# A minibinder against an Rrf2 family transcriptional regulator

The target was an Rrf2 family transcriptional regulator from Geovibrionaceae.

Target sequence: MKLTAKTYYALVASVDLTKNYGKGPLRAASIAEKHNIPTRFLELILNELKSAGVIDSKRGAEGGFYLTDSPETITVYDLVRAIEGEITIVDCAKVSGQGECMFQEYMGGLQSTIINYFKNTTLKQLADSAKEELGVLNYVI

Starting binder: GVERLIEVAAEIKERIPEVENEEEADALLDEFAEAMFEELDEAAESDDDPEEAREVMRVGTSLMDELTEEIEERLEALQ

Folding the sequences together gives this model.
């Protein structure tokens, strides 16, 4: 499996929404400007997340997008699934041409391992781990 | 990479005069956005050169702005 640009920017937007959780919705244009991407590019991603129920939107002067649940319960799995659909690492039944795979348990174990990694990472944890400009210790140049 | 985005933008521009409503306009812009995702993914894979992905984003953003302006002019002409 390869993470796509669409999935990457879905994670980026979700971190912004996580950091703003409880402070009101964010406009797509504000997120897009912050990350130097076209607003329509980001809106396509946000609409997919909305269709999946991960985020919702509100109209009006104070409108924008917001998480539908606490970032302590929404997971990276929820985001990846919303953008990429069903996560398949290797479809060995398809490769065999037979609809079955001799190594189904082995491949299933690998897939479960990756899926569980995503399921065990909340948006809150992802946002906390994202690189930020934090206080820098004084150094001799 | 960038050459493909220029081609897609040109193809979309030729279809703008046929746009009759906002739904069709959005579909054209979404086609370009999908092309940008594809070229970003391809650039990330090639040459170990992060400058290619940056150029794809920069040119793609410029082309998207241009397409948006032309589509808005078309929609206004339909009023």
């Amino acid at each position: 499996m390869k993470l796509t640009a669409k999935t990457y920017y879905a994670l980026v937007a979700s971190v912004d929404l996580t950091k703003n959780y409880g402070k009101g919705p964010l406009r797509a244009a504000s997120i897009a400007e912050k990350h130097n991407i076209p607003t329509r590019f980001l809106e396509l991603i946000l609409n997919e997340l909305k269709s999946a129920g991960v985020i919702d939107s509100k109209r009006g002067a104070e409108g924008g997008f917001y998480l539908t649940d606490s970032p302590e319960t929404i997971t990276v799995y929820d985001l990846v699934r919303a953008i990429e659909g069903e996560i398949t690492i290797v479809d060995c039944a398809k490769v065999s041409g037979q609809g079955e795979c001799m190594f189904q348990e082995y491949m299933g174990g690998l897939q479960s391992t990756i899926i569980n990694y995503f399921k065990n990472t909340t948006l809150k944890q992802l946002a906390d781990s994202a690189k930020e400009e934090l206080g820098v210790l004084n150094y001799v140049i | 990479g960038v050459e493909r985005l220029i081609e897609v933008a040109a193809e979309i521009k030729e279809r703008i005069p046929e746009v009759e409503n906002e739904e069709e306009a959005d579909a054209l812009l979404d086609e370009f956005a999908e092309a940008m995702f594809e070229e970003l993914d391809e650039a990330a894979e090639s040459d170990d050169d992060p400058e290619e992905a940056r150029e794809v984003m920069r040119v793609g953003t410029s082309l998207m702005d241009e397409l948006t302006e032309e589509i808005e002019e078309r929609l206004e002409a339909l009023q």

All structures and binding outcomes here were computed predictions, not laboratory measurements.

## Helix 2 and the target's Phe41

The first candidate combined E34M and F37L. Binder Glu34 had formed a salt bridge with target Lys6, near Leu44 and Glu48, while binder Phe37 lay against Ala5, Lys6, Phe41, Leu44 and Ile45. The complex showed essentially unchanged predicted binding. Met34 kept only Leu44, and Leu37 reached Tyr9 but left Leu44 and Ile45. Gains and losses may have cancelled, and the start remained the reference.

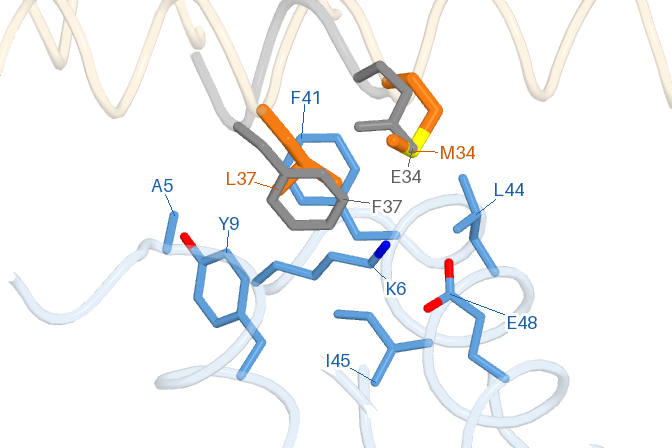
F37L and E34M near target Lys6, Phe41 and Leu44, with old side chains gray, new ones orange and target residues blue. The close-ups each come from a single predicted structure, whose polar contacts are dashed; the text counts only contacts that most of the models share.

Next came L29E and E45S. Binder Leu29 had rested on target Arg40, and binder Glu45 had grazed Lys2. This candidate was predicted to bind about as well as the reference, which stayed. Glu29 still met Arg40 and Ser45 hydrogen-bonded to Lys2, suggesting that both positions tolerated polar groups.

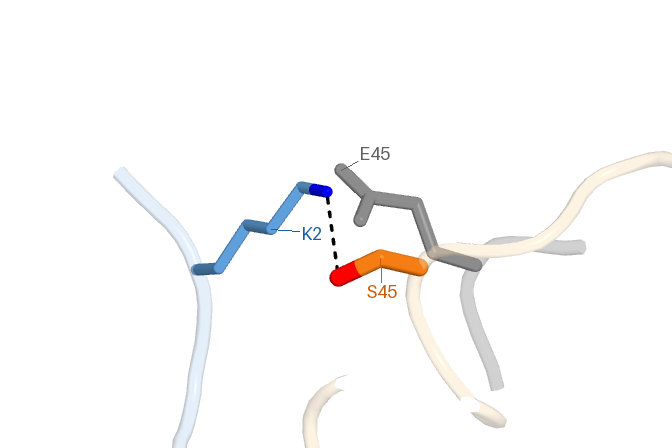
E45S beside target Lys2.

A33I and T61A changed a binder alanine that only brushed target Phe41 and Leu44, and a threonine touching Pro38. Modelled binding improved, making this the reference. Ile33 packed against target Arg40, Phe41 and Leu44, while Ala61 retained Pro38. The larger hydrophobic side chain plausibly filled spare space, although neither substitution was tested alone.

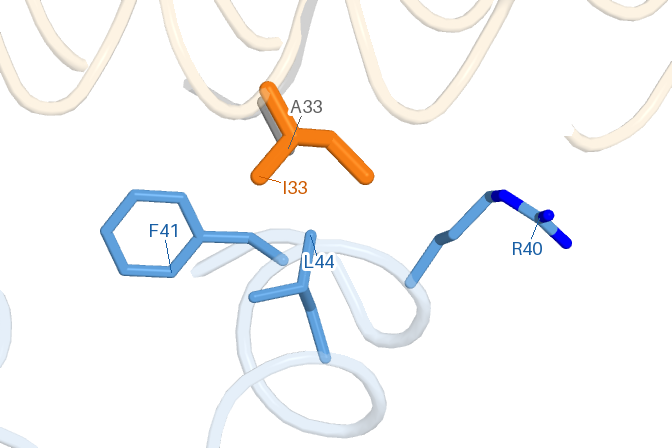
A33I with target Arg40, Phe41 and Leu44.

D26Q and A61W replaced binder Asp26, which held target Arg40 through a salt bridge and a backbone hydrogen bond, and binder Ala61, beside Pro38. Predicted affinity fell sharply, and no reliable binding arrangement emerged. Glutamine lacked the charge for arginine, and tryptophan may have been too bulky.

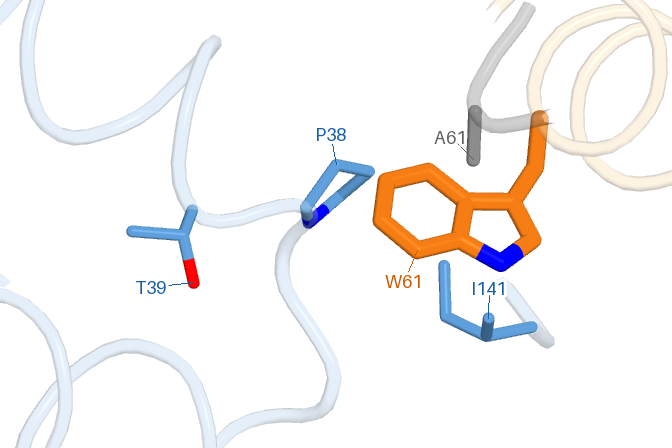
A61W with target Pro38, Thr39 and Ile141.

F37L returned, now with D47P. Binder Phe37 had contacted target Lys6, Phe41, Leu44 and Ile45, whereas Asp47, in a binder loop, had no lasting contact. Carrying both, the binder improved in predicted binding and became the reference. Leu37 sat against target Ala5, Lys6 and Phe41, and Pro47 stayed clear. Proline may have stiffened the loop, or leucine may have fitted better alongside Ile33; the contacts did not settle it.

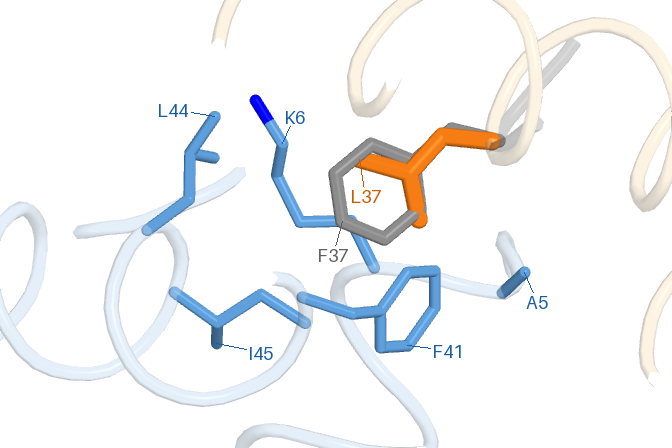
F37L among target Ala5, Lys6, Phe41, Leu44 and Ile45.

L40E and M64F altered binder Leu40, which covered target Ala5 and Phe41, and binder Met64, which leaned on Arg40. The complex showed severely impaired predicted binding and no dependable placement. A charge against a nonpolar surface was a likely cause, since burying it means shedding water, though the rigid Phe64 could also have interfered.

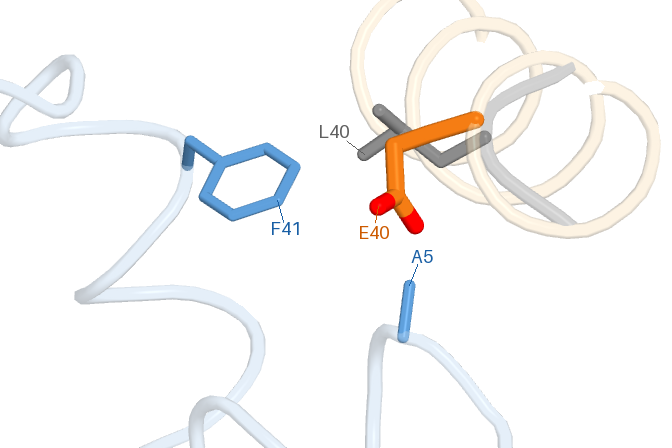
L40E, laid onto the earlier design's pose, with target Ala5 and Phe41.

## The charged borders at target Arg40 and Lys6

D26L and D30E changed the binder aspartates that both formed salt bridges with target Arg40; Asp30 also touched Leu44. Against the reference, this candidate was predicted to bind worse. Leu26 hardly reached Arg40, and Glu30 kept only Leu44. Losing the bridges probably explained the decline: even glutamate, with the same charge but greater length, did not reproduce aspartate's pairing here.

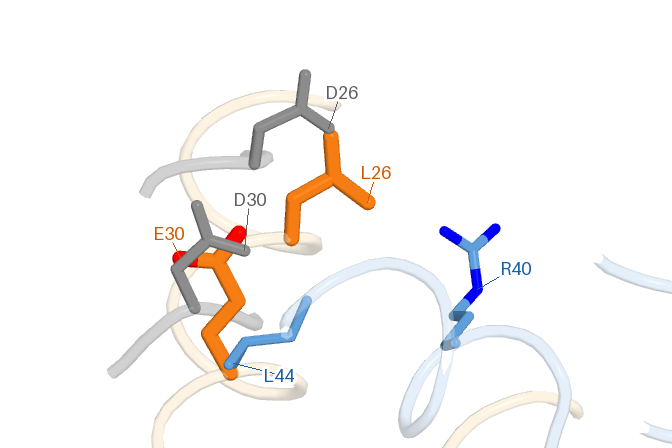
D30E and D26L with target Arg40 and Leu44.

The next candidate carried D26N, E34V, D41K and A61D. Binder Asp26 and Glu34 had paired with target Arg40 and Lys6, binder Asp41 had touched Thr4 and hydrogen-bonded to the Ala5 backbone, and binder Ala61 had met Pro38. Modelled binding was far weaker, with no trustworthy complex. Removing acidic partners and placing a charge against proline could each have contributed.

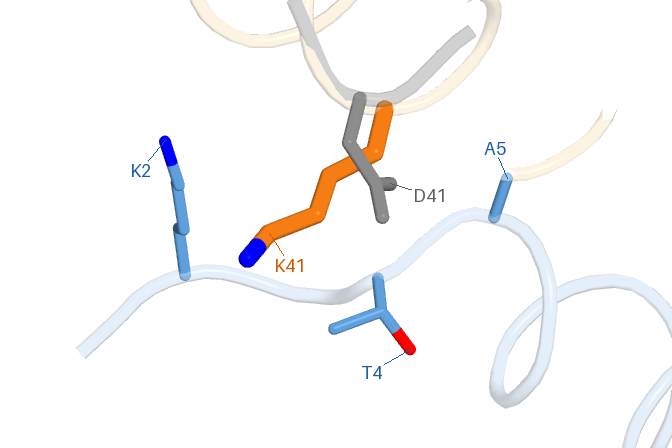
D41K, laid onto the earlier design's pose, with target Lys2, Thr4 and Ala5.

E34Q and E45Y replaced binder glutamates then bridged to target Lys6 and Lys2, respectively. Predicted affinity was about the same, so the reference stood. Gln34 only skimmed Lys6 and Leu44, while Tyr45 lay against target Lys2 and Leu3 and hydrogen-bonded to the Leu3 backbone. Binder Arg54 also reached target Tyr139. Either the bridges mattered little or the new contacts compensated.

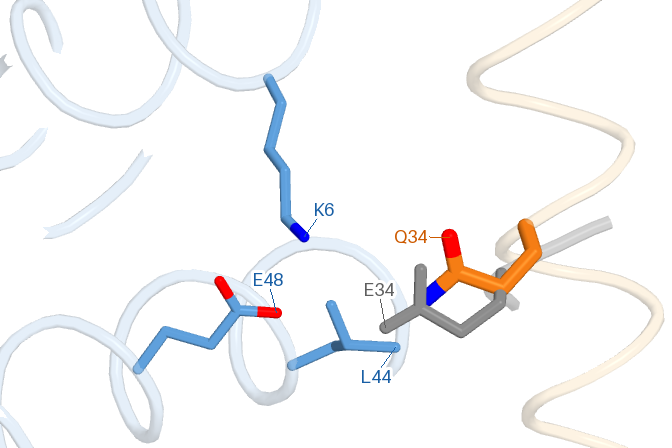
E34Q with target Lys6, Leu44 and Glu48.

## Helices 2 and 3 around target Pro38 and Phe41

E18L and M64L changed binder Glu18, away from the interface on helix 1, and binder Met64, against target Arg40. With these, the binder improved in modelled binding and became the reference. Leu64 packed on target Pro38 instead, Leu18 made no persistent contact, and binder Asp26 lost its packing on Arg40 but kept the salt bridge. Leucine may have suited the nonpolar proline ring, though an indirect effect of Leu18 remained possible.

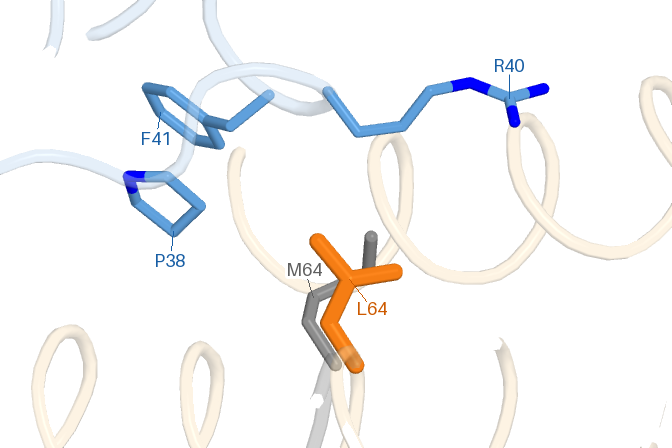
M64L with target Pro38, Arg40 and Phe41.

E34R and M36F followed. Binder Glu34 had paired with target Lys6 despite the like-charged Glu48 nearby, and binder Met36 had touched Phe41. The complex showed greatly impaired predicted binding. Arg34 bridged to Glu48 but brought positive charge near Lys6. Phe36 still met Phe41, while binder Met57 lost its contact with that ring. Repulsion, aromatic crowding or both may have outweighed the new bridge.

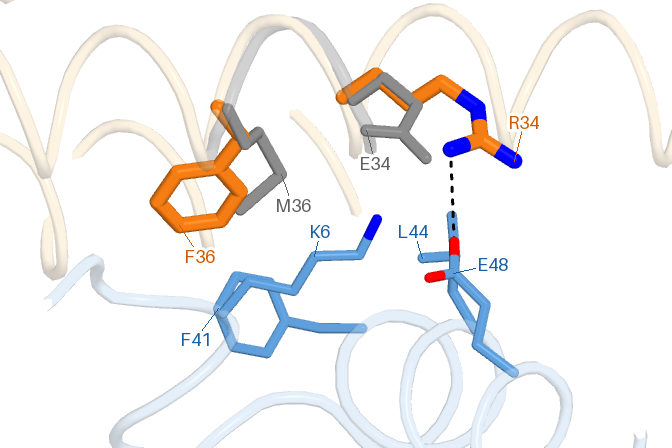
E34R and M36F with target Lys6, Phe41, Leu44 and Glu48.

L37R and L40R replaced the binder leucines covering target Ala5 and Phe41, with Leu37 also touching Lys6. This candidate was predicted to bind far worse than the reference and had no credible docked position. The arginines would presumably have buried charge on a hydrophobic patch, close to an already positive lysine.

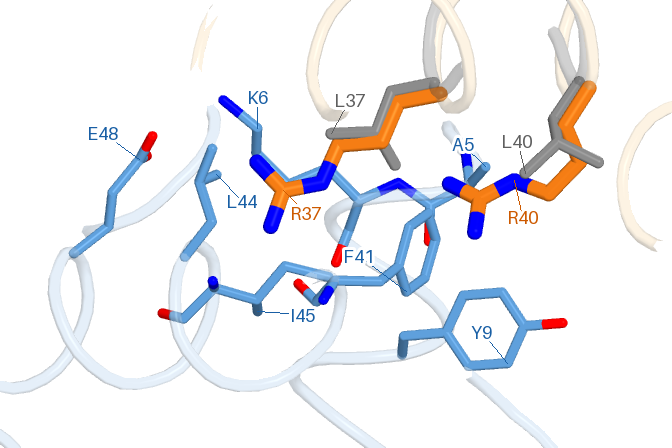
L37R and L40R, laid onto the earlier design's pose, with target residues including Ala5, Lys6 and Phe41.

L29A, E34L, D41N and L64G came together. Binder Leu29 had contacted target Arg40, Glu34 had paired with Lys6, Asp41 had engaged Thr4 and Ala5, and Leu64 had covered Pro38. Computed binding dropped steeply, leaving the placement uncertain. Alanine and glycine offered less packing surface, glycine tends to destabilize helices, and asparagine may have accepted the backbone hydrogen bond less strongly, but no single cause was isolated.

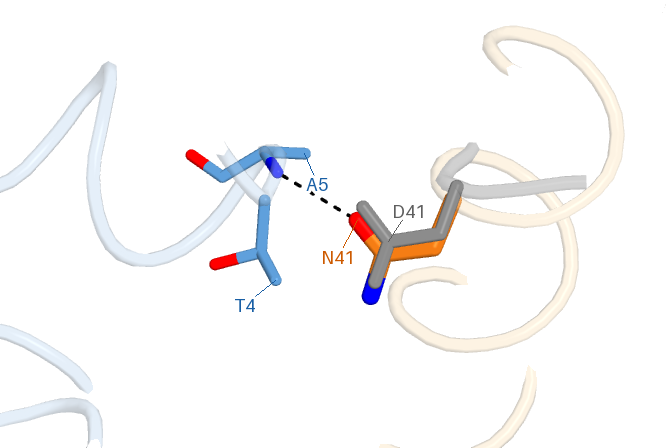
D41N with target Thr4 and Ala5.

D26N, L29V, E34D and L40A changed binder Asp26 and Leu29, both on target Arg40, binder Glu34, on Lys6, and binder Leu40, on Ala5 and Phe41. Predicted affinity was badly compromised, and the model found no convincing arrangement. Although the substitutions looked conservative, together they removed a charge and shortened side chains, probably leaving gaps.

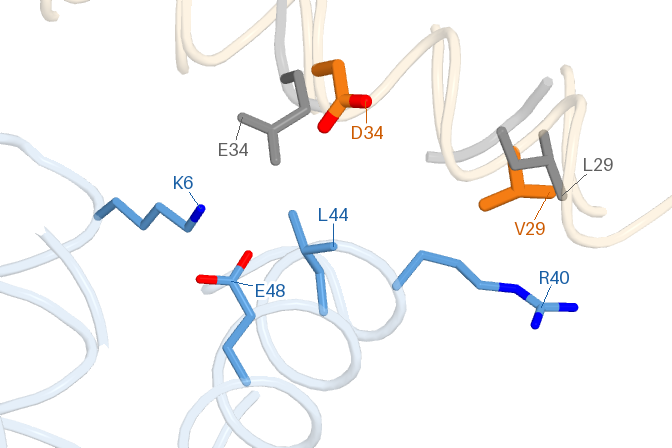
E34D and L29V with target Lys6, Arg40, Leu44 and Glu48.

Another candidate combined D26E, L37F, M57L and A61I. Binder Asp26 had held target Arg40, Leu37 had met Ala5, Lys6 and Phe41, Met57 had spanned Tyr9, Ile37 and Phe41, and Ala61 had touched Pro38. The binder was heavily impaired in predicted binding. Phe37 added target Tyr9 and Ile45, and Ile61 kept Pro38, but Glu26 lost Arg40 and Leu57 retained only Phe41. Binder Leu40 and Leu64 also lost Ala5 and Pro38, respectively. The bulkier residues may have pried their neighbours away.

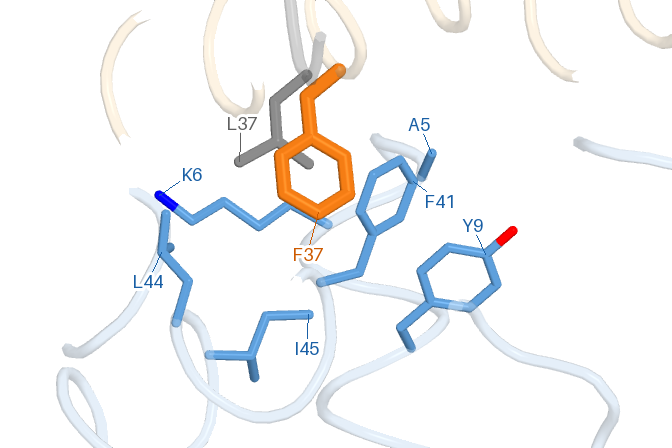
L37F with target Ala5, Lys6, Tyr9, Phe41, Leu44 and Ile45.

## The flanks at target Lys2 and Arg40

L29Y, I33L, E34T and E45R altered binder Leu29 on target Arg40, Ile33 on Arg40, Phe41 and Leu44, Glu34 on Lys6, and Glu45 on Lys2. The complex showed weaker predicted binding. Tyr29 and Leu33 preserved their predecessors' contacts, but Thr34 disengaged and Arg45 set like charge beside Lys2. Binder Asp26 lost its Arg40 bridge, and Asp30 left Leu44. Poorer charge pairing seemed the likeliest explanation.

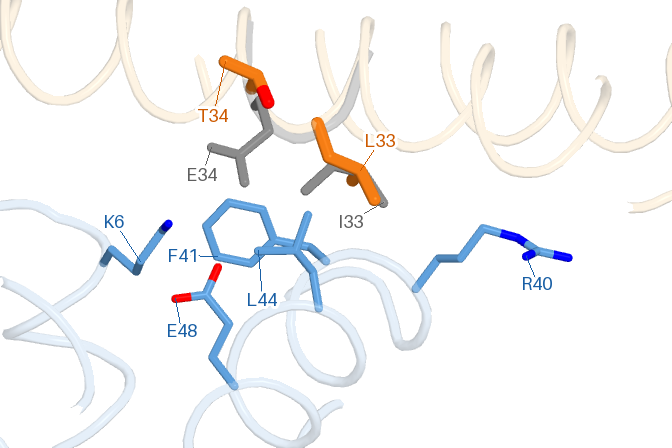
I33L and E34T with target Lys6, Arg40, Phe41, Leu44 and Glu48.

E42R on helix 2 came with E55R, T68E and E69N on helix 3, all at binder positions lacking stable target contact. This candidate was predicted to bind better and replaced the reference. Only Glu68 reached the target, packing against Arg40 without a salt bridge. An acid near that arginine may have helped, as might altered charge interactions within the binder.

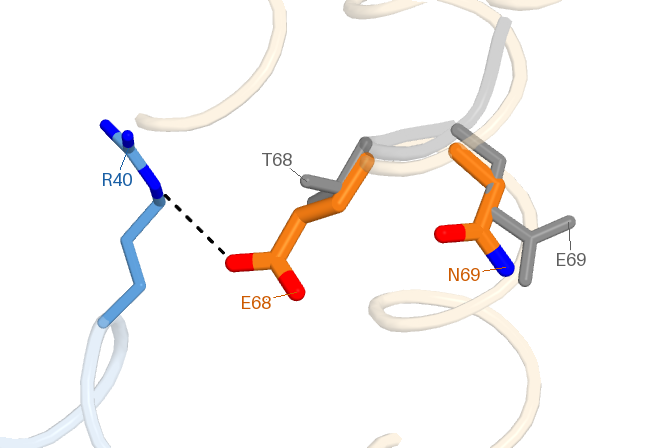
T68E and E69N with target Arg40.

## The whole interface

That last candidate was the best overall, ranking far above the start with a confidently predicted interface. It carried E18L, A33I, F37L, E42R, D47P, E55R, T61A, M64L, T68E and E69N.

Final binder: GVERLIEVAAEIKERIPLVENEEEADALLDEFIEAMLEELDRAAESPDDPEEARRVMRVGASLLDELENEIEERLEALQ

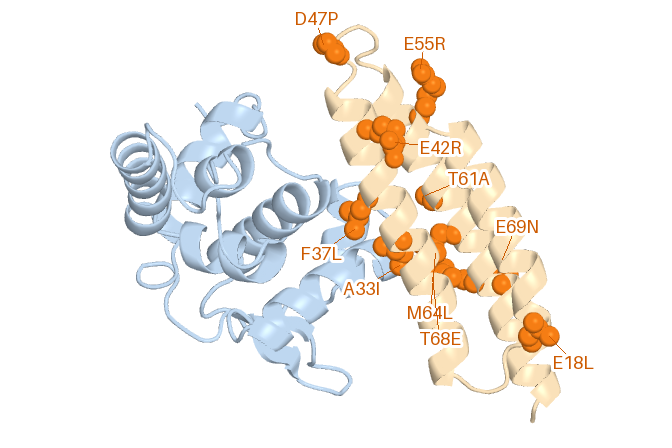
The final complex, target pale blue and binder pale orange, with side chains that differ from the start as orange spheres.

The predictions favored a hydrophobic centre around target Phe41, supplied by binder Ile33, Met36, Leu37, Leu40 and Met57. Beside target Pro38, they favored a small residue at binder position 61 and leucine at 64. At the borders, they favored binder Asp26 paired with target Arg40, supported by Leu29, Asp30 and Glu68, and binder Asp41 at the target's Ala5 backbone. Binder glutamates at 34 and 45 suited target Lys6 and Lys2, although some neutral replacements were tolerated.

Because substitutions always came in groups, the warnings were inferences. The predictions disfavored charge at binder positions 37 and 40, positive residues facing the target's lysines, extra bulk at 36 or 61, and replacing Asp26, even with glutamate.